# Fitting a minibinder to a leucine patch with a charged rim

This site on bacterial 6-carboxy-5,6,7,8-tetrahydropterin synthase poses a mixed chemical problem. Leucines from a helix and nearby loops form a greasy surface, bordered by charged side chains and polar backbone. A binder has to cover the leucines while leaving those polar groups either a partner or access to water.

The target sequence: MITCSKSYFDIPLSHRQPLHSGRCSRLHGHSWSIKLTFASKKLDNNGFVVDFGKLNYISDWIDKNLDHGTIVCQSDPRIDELRSLAKSGLLKIIEIKSASCEGIAEFLFHTFDQLVRKNTEDRAWLVKIHLMEDSKNSSTYKPDLPQ

The starting design, a 76-residue helical minibinder: NDPDRLFTVDQALAIIRANLANPDNLDPRLRELFELIRFSMEGRRLTDAQVEEIVRTVQAIEAKVLAENAAARAAQ

In silico complex, binder last:
């Protein structure tokens, strides 16, 4: 098994943390970084695990869904307000089960793993994701074995 | 009345605020939404039609917030 990695920096992204909702949850905007680690059974015809010049499907997804976006918990008590603003084109939201750094890492792992497998016809896959909320807080998601 | 006019996010927020019941005393929940809109729409422009739709959306949110606040006061 051979691995390689690629990093994506300076992603302006906020998330809402309802776990601290004594009065109102605070929205937090940060500059996020994502490091993806890829693996494959065989190298491609050019000797790559994945061709870094052909990962547009990852960067396009990031630009479309994360850049200036807001990650929200699906159970957020204010979810209807956020959905209304998204429908009006004011917000770009991504609804997930848990909007903690850990929950975001898990969601993004599965999202990008599906894209890699699709675009390599299952020759390559994602081993882990390292997500940095800022320079201080990070989360790594690594599934034990393929399900 | 200019269908080709585009608004900055700050111009749009000013219009939205002017159309609320309490433009000078925004509920903290609305202040949070304004900051999020400013973040999300940074560097983008809005059409007149988009601003009109957003005004209606934020007015509906304000009405709900005001009703909830009134219910909370009545329960005390």
């Amino acid at each position: 098994m051979i691995t390689c990695s690629k990093s994506y920096f300076d992603i302006p992204l906020s998330h809402r943390q309802p776990l601290h909702s004594g009065r109102c949850s605070r929205l937090h905007g940060h500059s996020w970084s994502i490091k993806l680690t890829f693996a494959s059974k065989k190298l491609d015809n050019n000797g790559f695990v994945v061709d870094f010049g052909k990962l547009n499907y990852i960067s396009d997804w990031i630009d479309k869904n994360l850049d200036h976006g807001t990650i929200v918990c699906q159970s957020d008590p204010r979810i209807d307000e956020l959905r209304s603003l998204a429908k009006s084109g004011l917000l770009k939201i991504i609804e997930i089960k848990s909007a903690s750094c850990e929950g975001i890492a898990e969601f993004l792992f599965h999202t990008f793993d599906q894209l890699v497998r699709k675009n390599t016809e299952d020759r390559a896959w994602l081993v882990k994701i390292h997500l940095m909320e800022d320079s201080k807080n990070s989360s790594t998601y690594k599934p034990d074995l393929p399900q | 009345n200019d269908p080709d006019r585009l608004f900055t996010v700050d111009q749009a927020l000013a219009i939205i605020r002017a159309n609320l019941a309490n433009p000078d005393n925004l509920d903290p929940r609305l202040r949070e939404l304004f900051e999020l809109i400013r973040f999300s729409m940074e560097g983008r422009r809005l059409t007149d039609a988009q601003v009109e739709e957003i005004v209606r959306t934020v007015q509906a949110i304000e009405a709900k917030v005001l009703a909830e606040n009134a219910a909370a006061r009545a329960a005390q």

All structures and binding effects here are computed rather than measured, and they could be mistaken. Each round applies several edits to the parent, meaning the best design so far, and is judged against it. Target residues are always marked as such, and all others belong to the binder.

## Helix 2 and its neighbors

Round 1 tries Leu36→Ala/Leu46→Tyr/Thr57→Val. In the parent, Leu36 on helix 2 rests against target Leu27, and loop residue Leu46 grazes target Leu90. Thr57, on helix 3, touches target Ser84 and hydrogen-bonds to target Ser88. The prediction is a far worse binder, with no reliable bound structure. Shortening Leu36 and removing the threonine hydroxyl could both contribute.

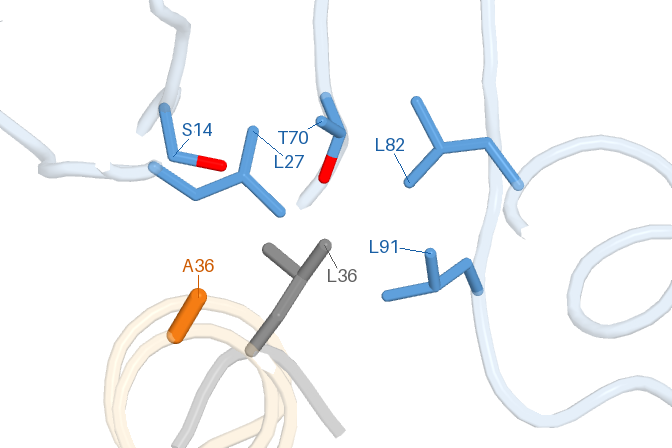
Leu36→Ala near target Leu27, Leu82 and Leu91, with the old side chain gray, the new one orange and target residues blue. Dashes in these pictures mark polar contacts in a single prediction; the text follows the consensus of the predictions, so the two can differ.

Round 2 makes Arg29→Glu/Phe39→Thr/Glu53→Tyr. Arg29 contacts target Arg78 and forms a salt bridge with target Glu81. Phe39 lies against target Pro12, Leu13, Ser14 and His68, while Glu53 brushes target Ser88. The set is expected to weaken binding greatly, and its placement is uncertain. One plausible cost is that threonine cannot cover the surface a phenyl ring does.

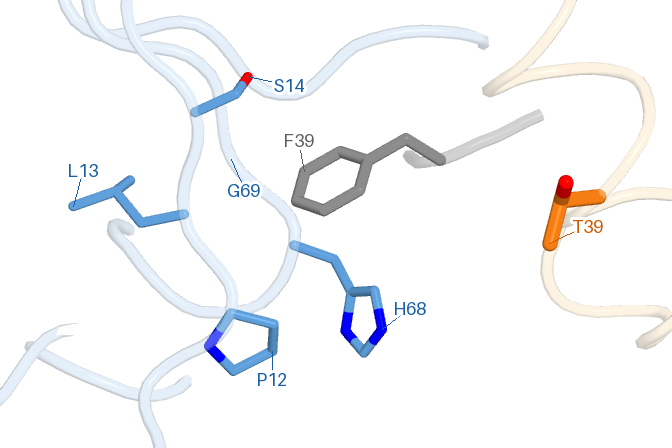
Phe39→Thr, overlaid on the parent's pose, beside target Pro12, Leu13, Ser14 and His68.

Round 3 brings Leu33→Trp/Glu42→Thr/Ile61→Arg. Leu33 and Ile61 share target Leu85, Ile61 also meets target Glu81, and Glu42 hydrogen-bonds to target His68. These edits likely make a much looser binder. No dependable complex emerges, but a bulky ring and a new charge may be hard to fit around the same target leucine.

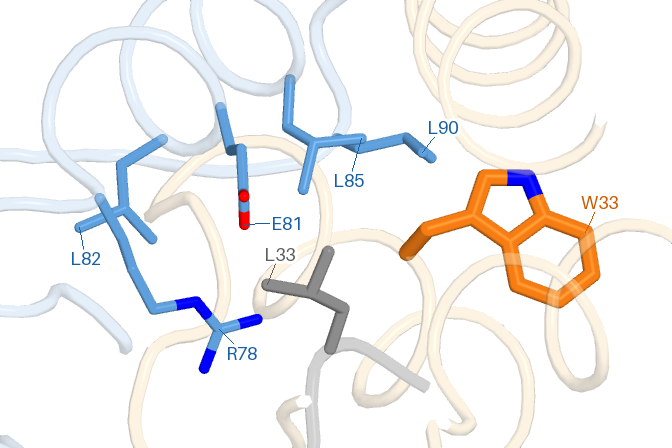
Leu33→Trp on the parent's pose, with target Glu81, Leu82 and Leu85.

Round 4 stays within helix 2, with Leu33→Pro/Ile37→Leu/Phe39→Leu. Leu33 touches target Leu85, Ile37 spans target Leu85 and Leu90, and Phe39 covers the target strand at Pro12 to Ser14. Here the edits sharply lower predicted binding and leave the contacts unresolved. Proline is a natural suspect, since it lacks the backbone NH that a helix uses for hydrogen bonding.

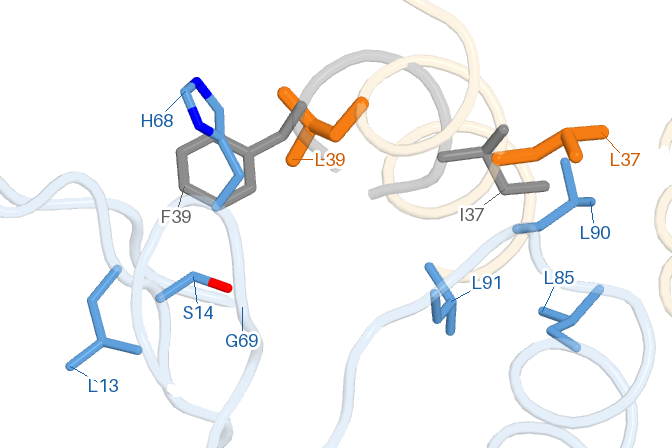
Phe39→Leu/Ile37→Leu on the parent's pose, with target Leu13, His68, Leu85 and Leu90.

Round 5 tests Leu36→Ser/Ser40→Phe/Glu53→Asn. Leu36 covers target Leu27, and Glu53 skims target Ser88. Ser40 sits against target Leu91 and hydrogen-bonds to the backbone of target Leu90. Placed in the parent, the edits shift modelled binding very unfavorably, without a convincing docked arrangement. Phenylalanine may be too large so near the target backbone, and serine is a poor partner for a leucine.

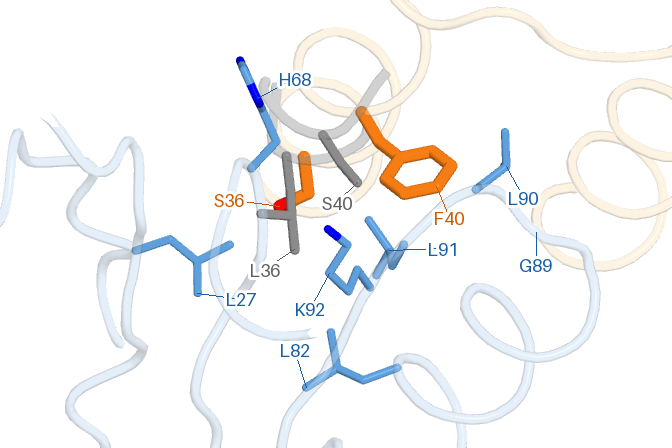
Ser40→Phe/Leu36→Ser on the parent's pose, with target Leu27, Leu90 and Leu91.

## The target helix and its charged edge

Round 6 applies Leu33→Tyr/Leu46→Phe/Ile54→Gly, still to the starting design. Leu33 contacts target Leu85, while Ile54 presses on target Leu90 and Leu46 only just reaches it. With this variant, binding is expected to increase greatly, and it becomes the parent.

Tyr33 now lies across target Glu81, Leu82 and Leu85 and hydrogen-bonds to that glutamate. Phe46 settles on target Leu90, perhaps using room that Gly54 frees. Arg44 and Glu53 gain contacts, while Met41 loses its packing on target Leu90, and Arg29 and Thr57 lose hydrogen bonds. Broader aromatic coverage of the leucines may explain the gain, though no single edit can take the credit.

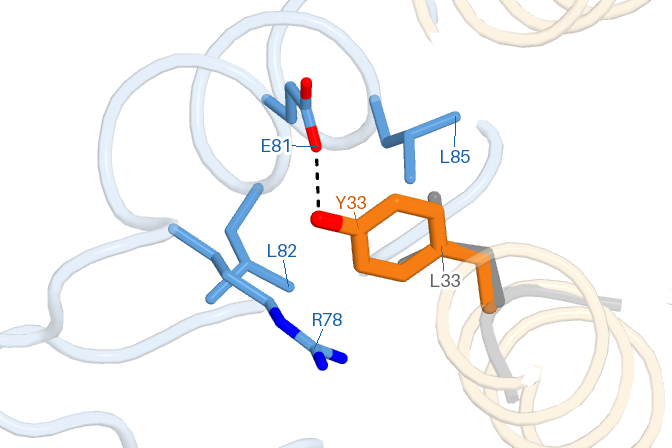
Leu33→Tyr beside target Arg78, Glu81, Leu82 and Leu85.

Round 7 tries Arg29→Trp/Glu35→Gln/Gly43→Gln. Arg29 pairs with target Glu81 but also lies against the like-charged target Arg78. Glu35 has no steady partner, and Gly43 grazes target His68. The predicted result is a far worse binder with no settled position. Tryptophan may crowd the rim, or the loop may need glycine's flexibility.

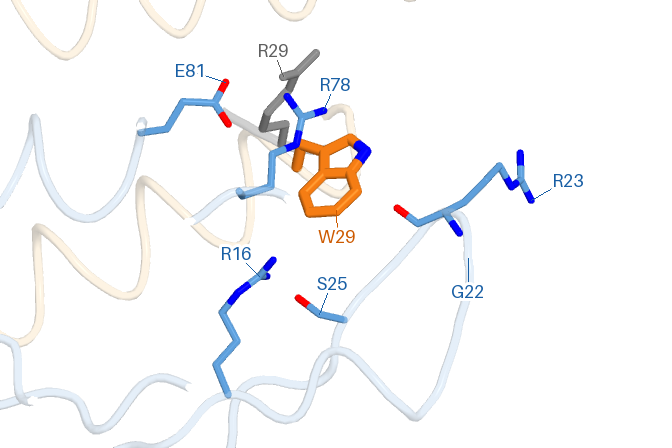
Arg29→Trp near target Arg16, Arg78 and Glu81.

Round 8 makes Glu32→Tyr/Tyr33→Leu/Glu35→Lys. Glu32 forms a salt bridge with target Arg16, Tyr33 covers the target helix, and Glu35 makes no lasting contact. The combination is expected to weaken binding severely, and its geometry is unclear. Losing both the salt bridge and the ring at position 33 is a likely cause.

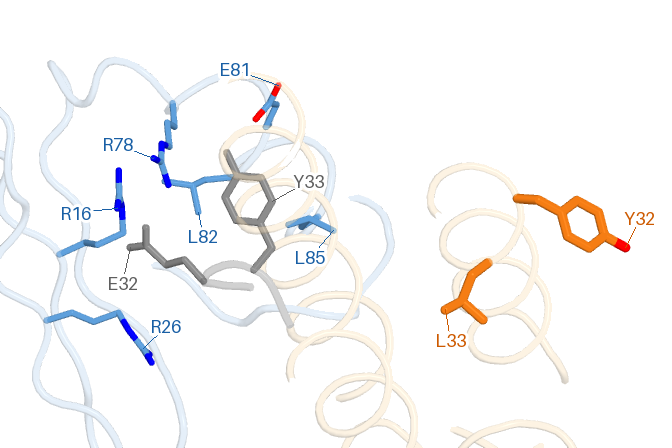
Tyr33→Leu/Glu32→Tyr on the parent's pose, with target Arg16, Glu81 and Leu85.

Round 9 brings Arg29→Ala/Glu35→Leu/Glu53→Gln. Arg29 sits by target Arg78 and Glu81, Glu35 remains unpartnered, and Glu53 rests on target Ser88. These edits likely make a tighter binder, and all are carried forward in the new parent.

Ala29 only brushes target Arg78, Leu35 finds no steady contact, and Gln53 stays on target Ser88. Ile16 and Met41 gain packing against target Leu90. Ser40 trades its backbone partner at target Leu90 for one at target His68, while Arg44 leaves that histidine and Tyr33 loses its hydrogen bond. Relief of repulsion between the arginines may help, but the other replacements of Arg29 belong to losing variants, so small size or the accompanying edits probably matter too.

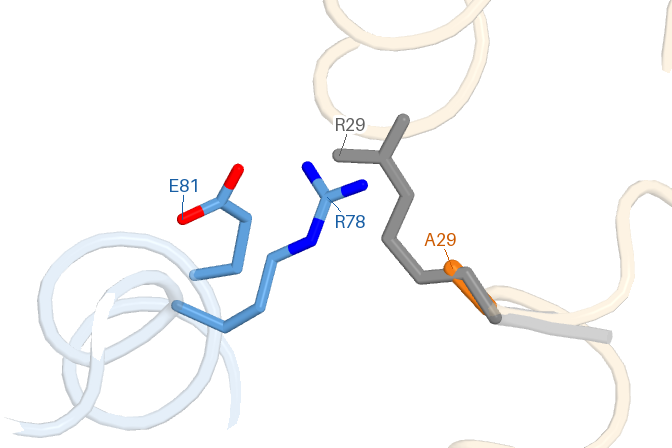
Arg29→Ala beside target Arg78 and Glu81.

## The end of helix 2 and the target loops

Round 10 tests Ser40→Lys/Phe46→Ile/Thr57→Val. Ser40 hydrogen-bonds to the backbone of target His68 and Lys92, Phe46 covers target Leu90, and Thr57 meets target Ser84, Leu85 and Ser88. Here predicted binding falls steeply, with no trustworthy structure to inspect. Lysine probably cannot reproduce serine's short reach to the backbone, and it brings positive charge near target Lys92.

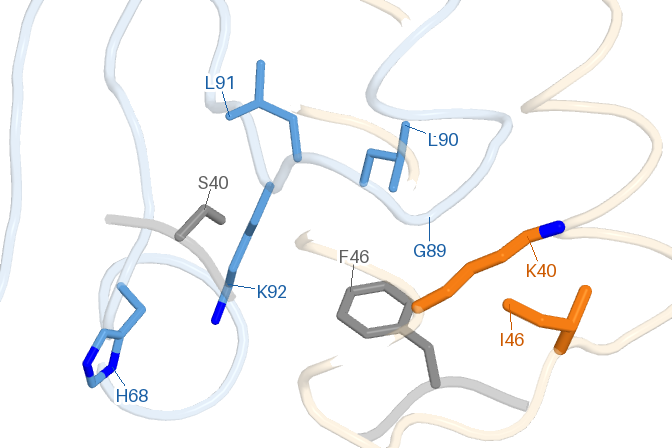
Ser40→Lys/Phe46→Ile on the parent's pose, with target His68, Leu90 and Lys92.

Round 11 applies Tyr33→Asn/Phe39→Gln/Thr57→Val. Tyr33 and Thr57 both lie on the target helix, while Phe39 spans the target's strand and His68. In the parent, these edits cause a large unfavorable shift in computed binding. The binder cannot be placed reliably, plausibly because two broad rings give way to smaller polar amides.

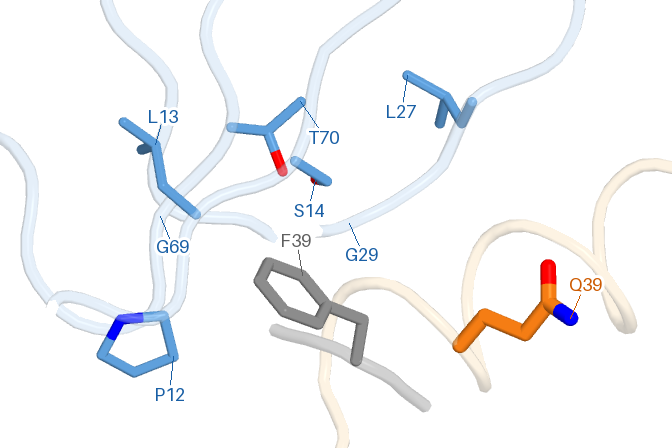
Phe39→Gln near target Pro12, Leu13, Ser14 and Leu27.

Round 12 tries Glu32→Ser/Ser40→Ala/Met41→Gln. Glu32 pairs with target Arg16, Ser40 bonds to the target backbone, and Met41 lies over target Leu90 and Leu91. For this variant, binding is expected to drop far below the parent's, and no clear binding mode appears. Each edit takes away something potentially useful: a charge, a hydroxyl or a nonpolar surface.

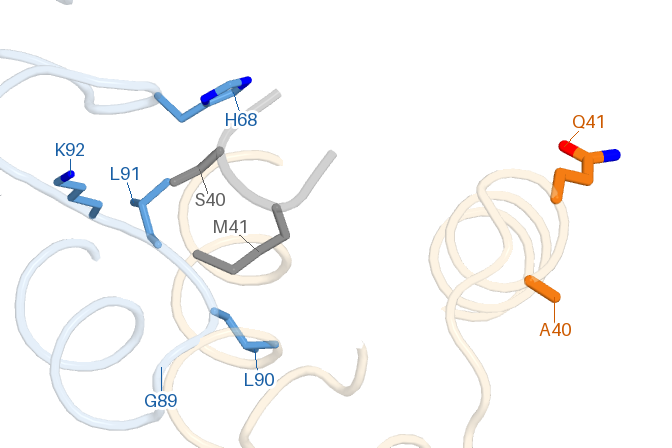
Met41→Gln/Ser40→Ala on the parent's pose, with target His68, Leu90, Leu91 and Lys92.

## The salt bridges

Round 13 makes Glu32→His/Gln53→Val/Val58→Leu. Glu32 faces target Arg16, Gln53 touches target Ser88, and Val58 lightly contacts target Leu85 and Leu90. The forecast is a much worse binder of uncertain orientation. Histidine carries no negative charge, so it is unlikely to replace glutamate opposite an arginine.

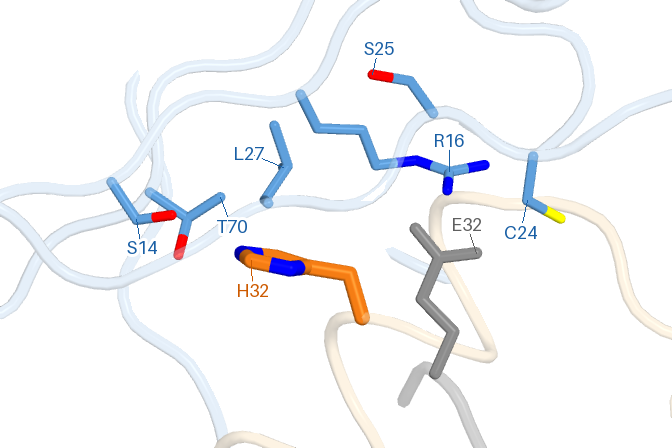
Glu32→His on the parent's pose, with target Ser14, Arg16 and Leu27.

Round 14 brings Glu32→Trp/Lys64→Asn/Glu68→Ser. The original residues form salt bridges with target Arg16, Glu81 and Arg78, respectively. The edits are expected to weaken binding greatly, and they yield no credible complex. Removing these charge pairs together probably leaves the rim poorly matched, though their individual value cannot be separated.

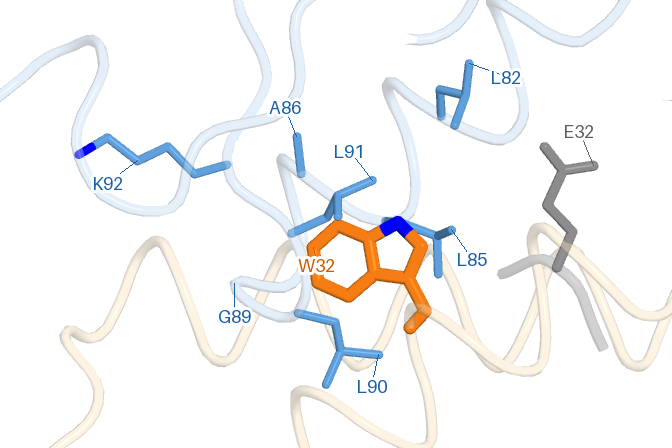
Glu32→Trp on the parent's pose, with target Leu82, Leu85, Leu90 and Leu91 drawn.

## From the target strand across to the helix

Round 15 tests Leu36→Ile/Phe39→Val/Val58→Leu. Leu36 rests on target Leu27, Phe39 covers target Pro12 to Ser14 and His68, and Val58 skims target Leu85 and Leu90. The edits likely make a looser binder, though the loss is milder than in the other setbacks so far.

Ile36 keeps target Leu27 and adds target Leu91, and Leu58 packs against target Leu85. Val39, however, only grazes target Ser14, Leu27 and Gly29. This suggests that extra contact with the leucines does not repay the loss of the ring on the strand.

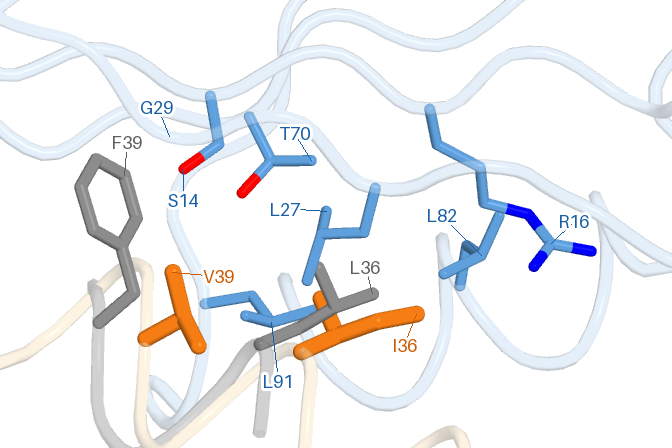
Phe39→Val/Leu36→Ile near target Ser14, Leu27, Gly29 and Leu91.

Round 16 applies Tyr33→Phe/Phe39→Gln/Ser40→Phe. Tyr33 lies on the target helix, Phe39 on the target strand, and Ser40 against the backbone of target His68 and Lys92. Here modelled binding drops sharply, and the contacts cannot be assigned. The changes at positions 39 and 40 are chemically drastic, so the result says little about the tyrosine hydroxyl.

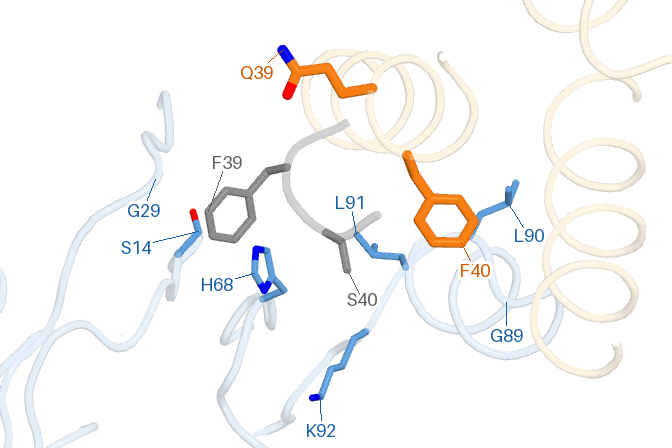
Phe39→Gln/Ser40→Phe on the parent's pose, with target Ser14, His68 and Leu91.

Round 17 tries Glu42→Tyr/Gln53→Leu/Thr57→Glu. Glu42 brushes target His68, Gln53 meets target Ser88, and Thr57 sits against target Ser84, Leu85 and Ser88. Added to the parent, the edits move predicted binding strongly in the unfavorable direction. No firm placement results, but burying a carboxylate beside target Leu85 could be costly.

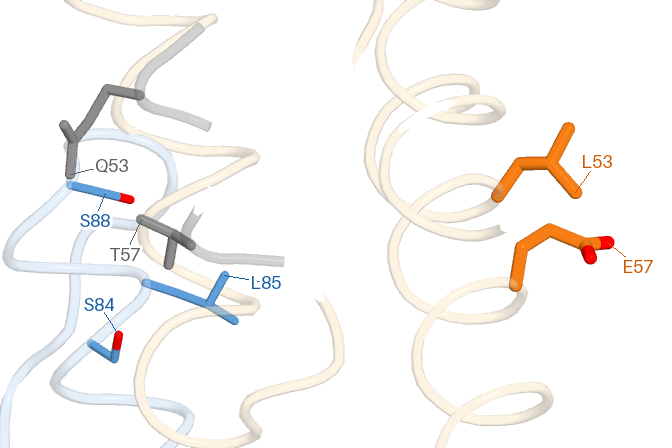
Thr57→Glu/Gln53→Leu on the parent's pose, with target Ser84, Leu85 and Ser88.

Round 18 makes Glu32→Gln/Tyr33→Trp/Ile61→Asn. Glu32 pairs with target Arg16, while Tyr33 and Ile61 both touch target Glu81 and Leu85. Once these edits are in, binding is expected to decrease greatly, with the bound geometry left in doubt. Glutamine keeps glutamate's shape without its charge, and the other edits may spoil the fit around the target helix.

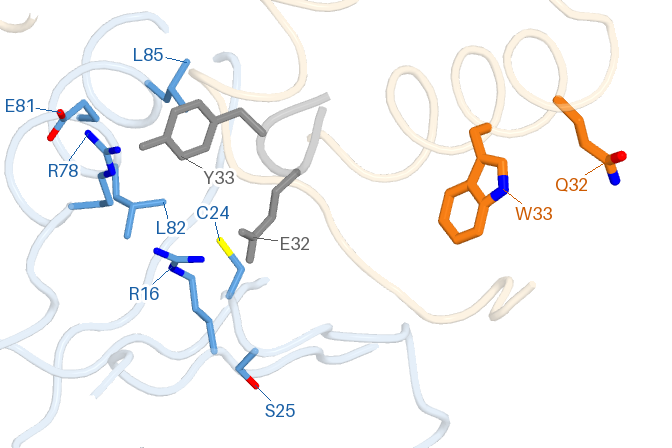
Tyr33→Trp/Glu32→Gln on the parent's pose, with target Arg16, Glu81 and Leu85.

Round 19 brings Glu32→Pro/Phe39→Arg/Met41→Leu. Glu32 engages target Arg16, Phe39 covers the target's strand and His68, and Met41 contacts target Leu90 and Leu91. The computed outcome is a far worse binder, lacking a well-defined complex. Proline removes the charge and may distort helix 2, while arginine probably suits the ring's site poorly.

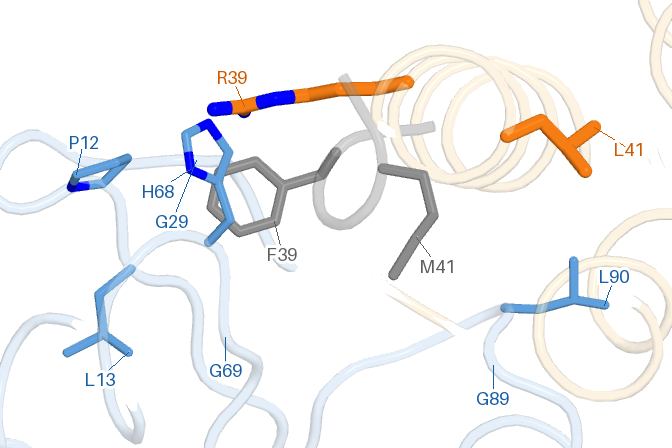
Phe39→Arg/Met41→Leu on the parent's pose, with target Pro12, Leu13, His68 and Leu90.

## What this surface asks of a binder

The best design in the series is the round 9 variant, which is predicted to bind far better than the start and has a confidently modelled interface. It combines Leu33→Tyr/Leu46→Phe/Ile54→Gly with Arg29→Ala/Glu35→Leu/Glu53→Gln.

Its sequence: NDPDRLFTVDQALAIIRANLANPDNLDPALREYFLLIRFSMEGRRFTDAQVEQGVRTVQAIEAKVLAENAAARAAQ

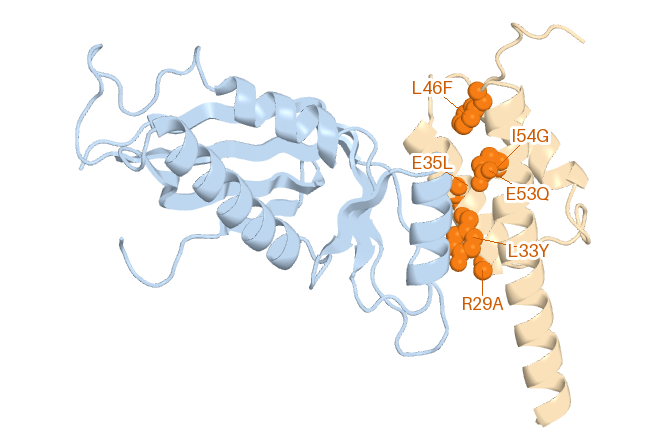
The whole final complex, with the target pale blue, the binder pale orange and side chains that differ from the start as orange spheres.

The predictions favor an interface carried by helix 2, with Tyr33 across the target helix and Phe39 on the target strand. Nonpolar side chains cover the leucines: Leu36 on target Leu27, Ile61 on target Leu85, and Ile16, Ile37, Met41 and Phe46 around target Leu90. Tyr33, Phe46 and Gly54 arrive together and are best treated as a set.

Among polar positions, the predictions favor a negative charge at 32 opposite target Arg16, a small hydrogen-bonding serine at 40, and a compact, uncharged threonine at 57. Lys64 and Glu68 complement target Glu81 and Arg78, while position 29 is small and neutral in the best design.

The changes to avoid are removing the ring at 39 or the charge at 32, adding bulk at 40, putting polar or charged groups in place of the nonpolar residues that cover the leucines, and placing proline in helix 2. Because every round changes several residues at once, each of these preferences is an inference, best supported at positions 32, 39 and 40, where varied replacements all accompany weaker predicted binding.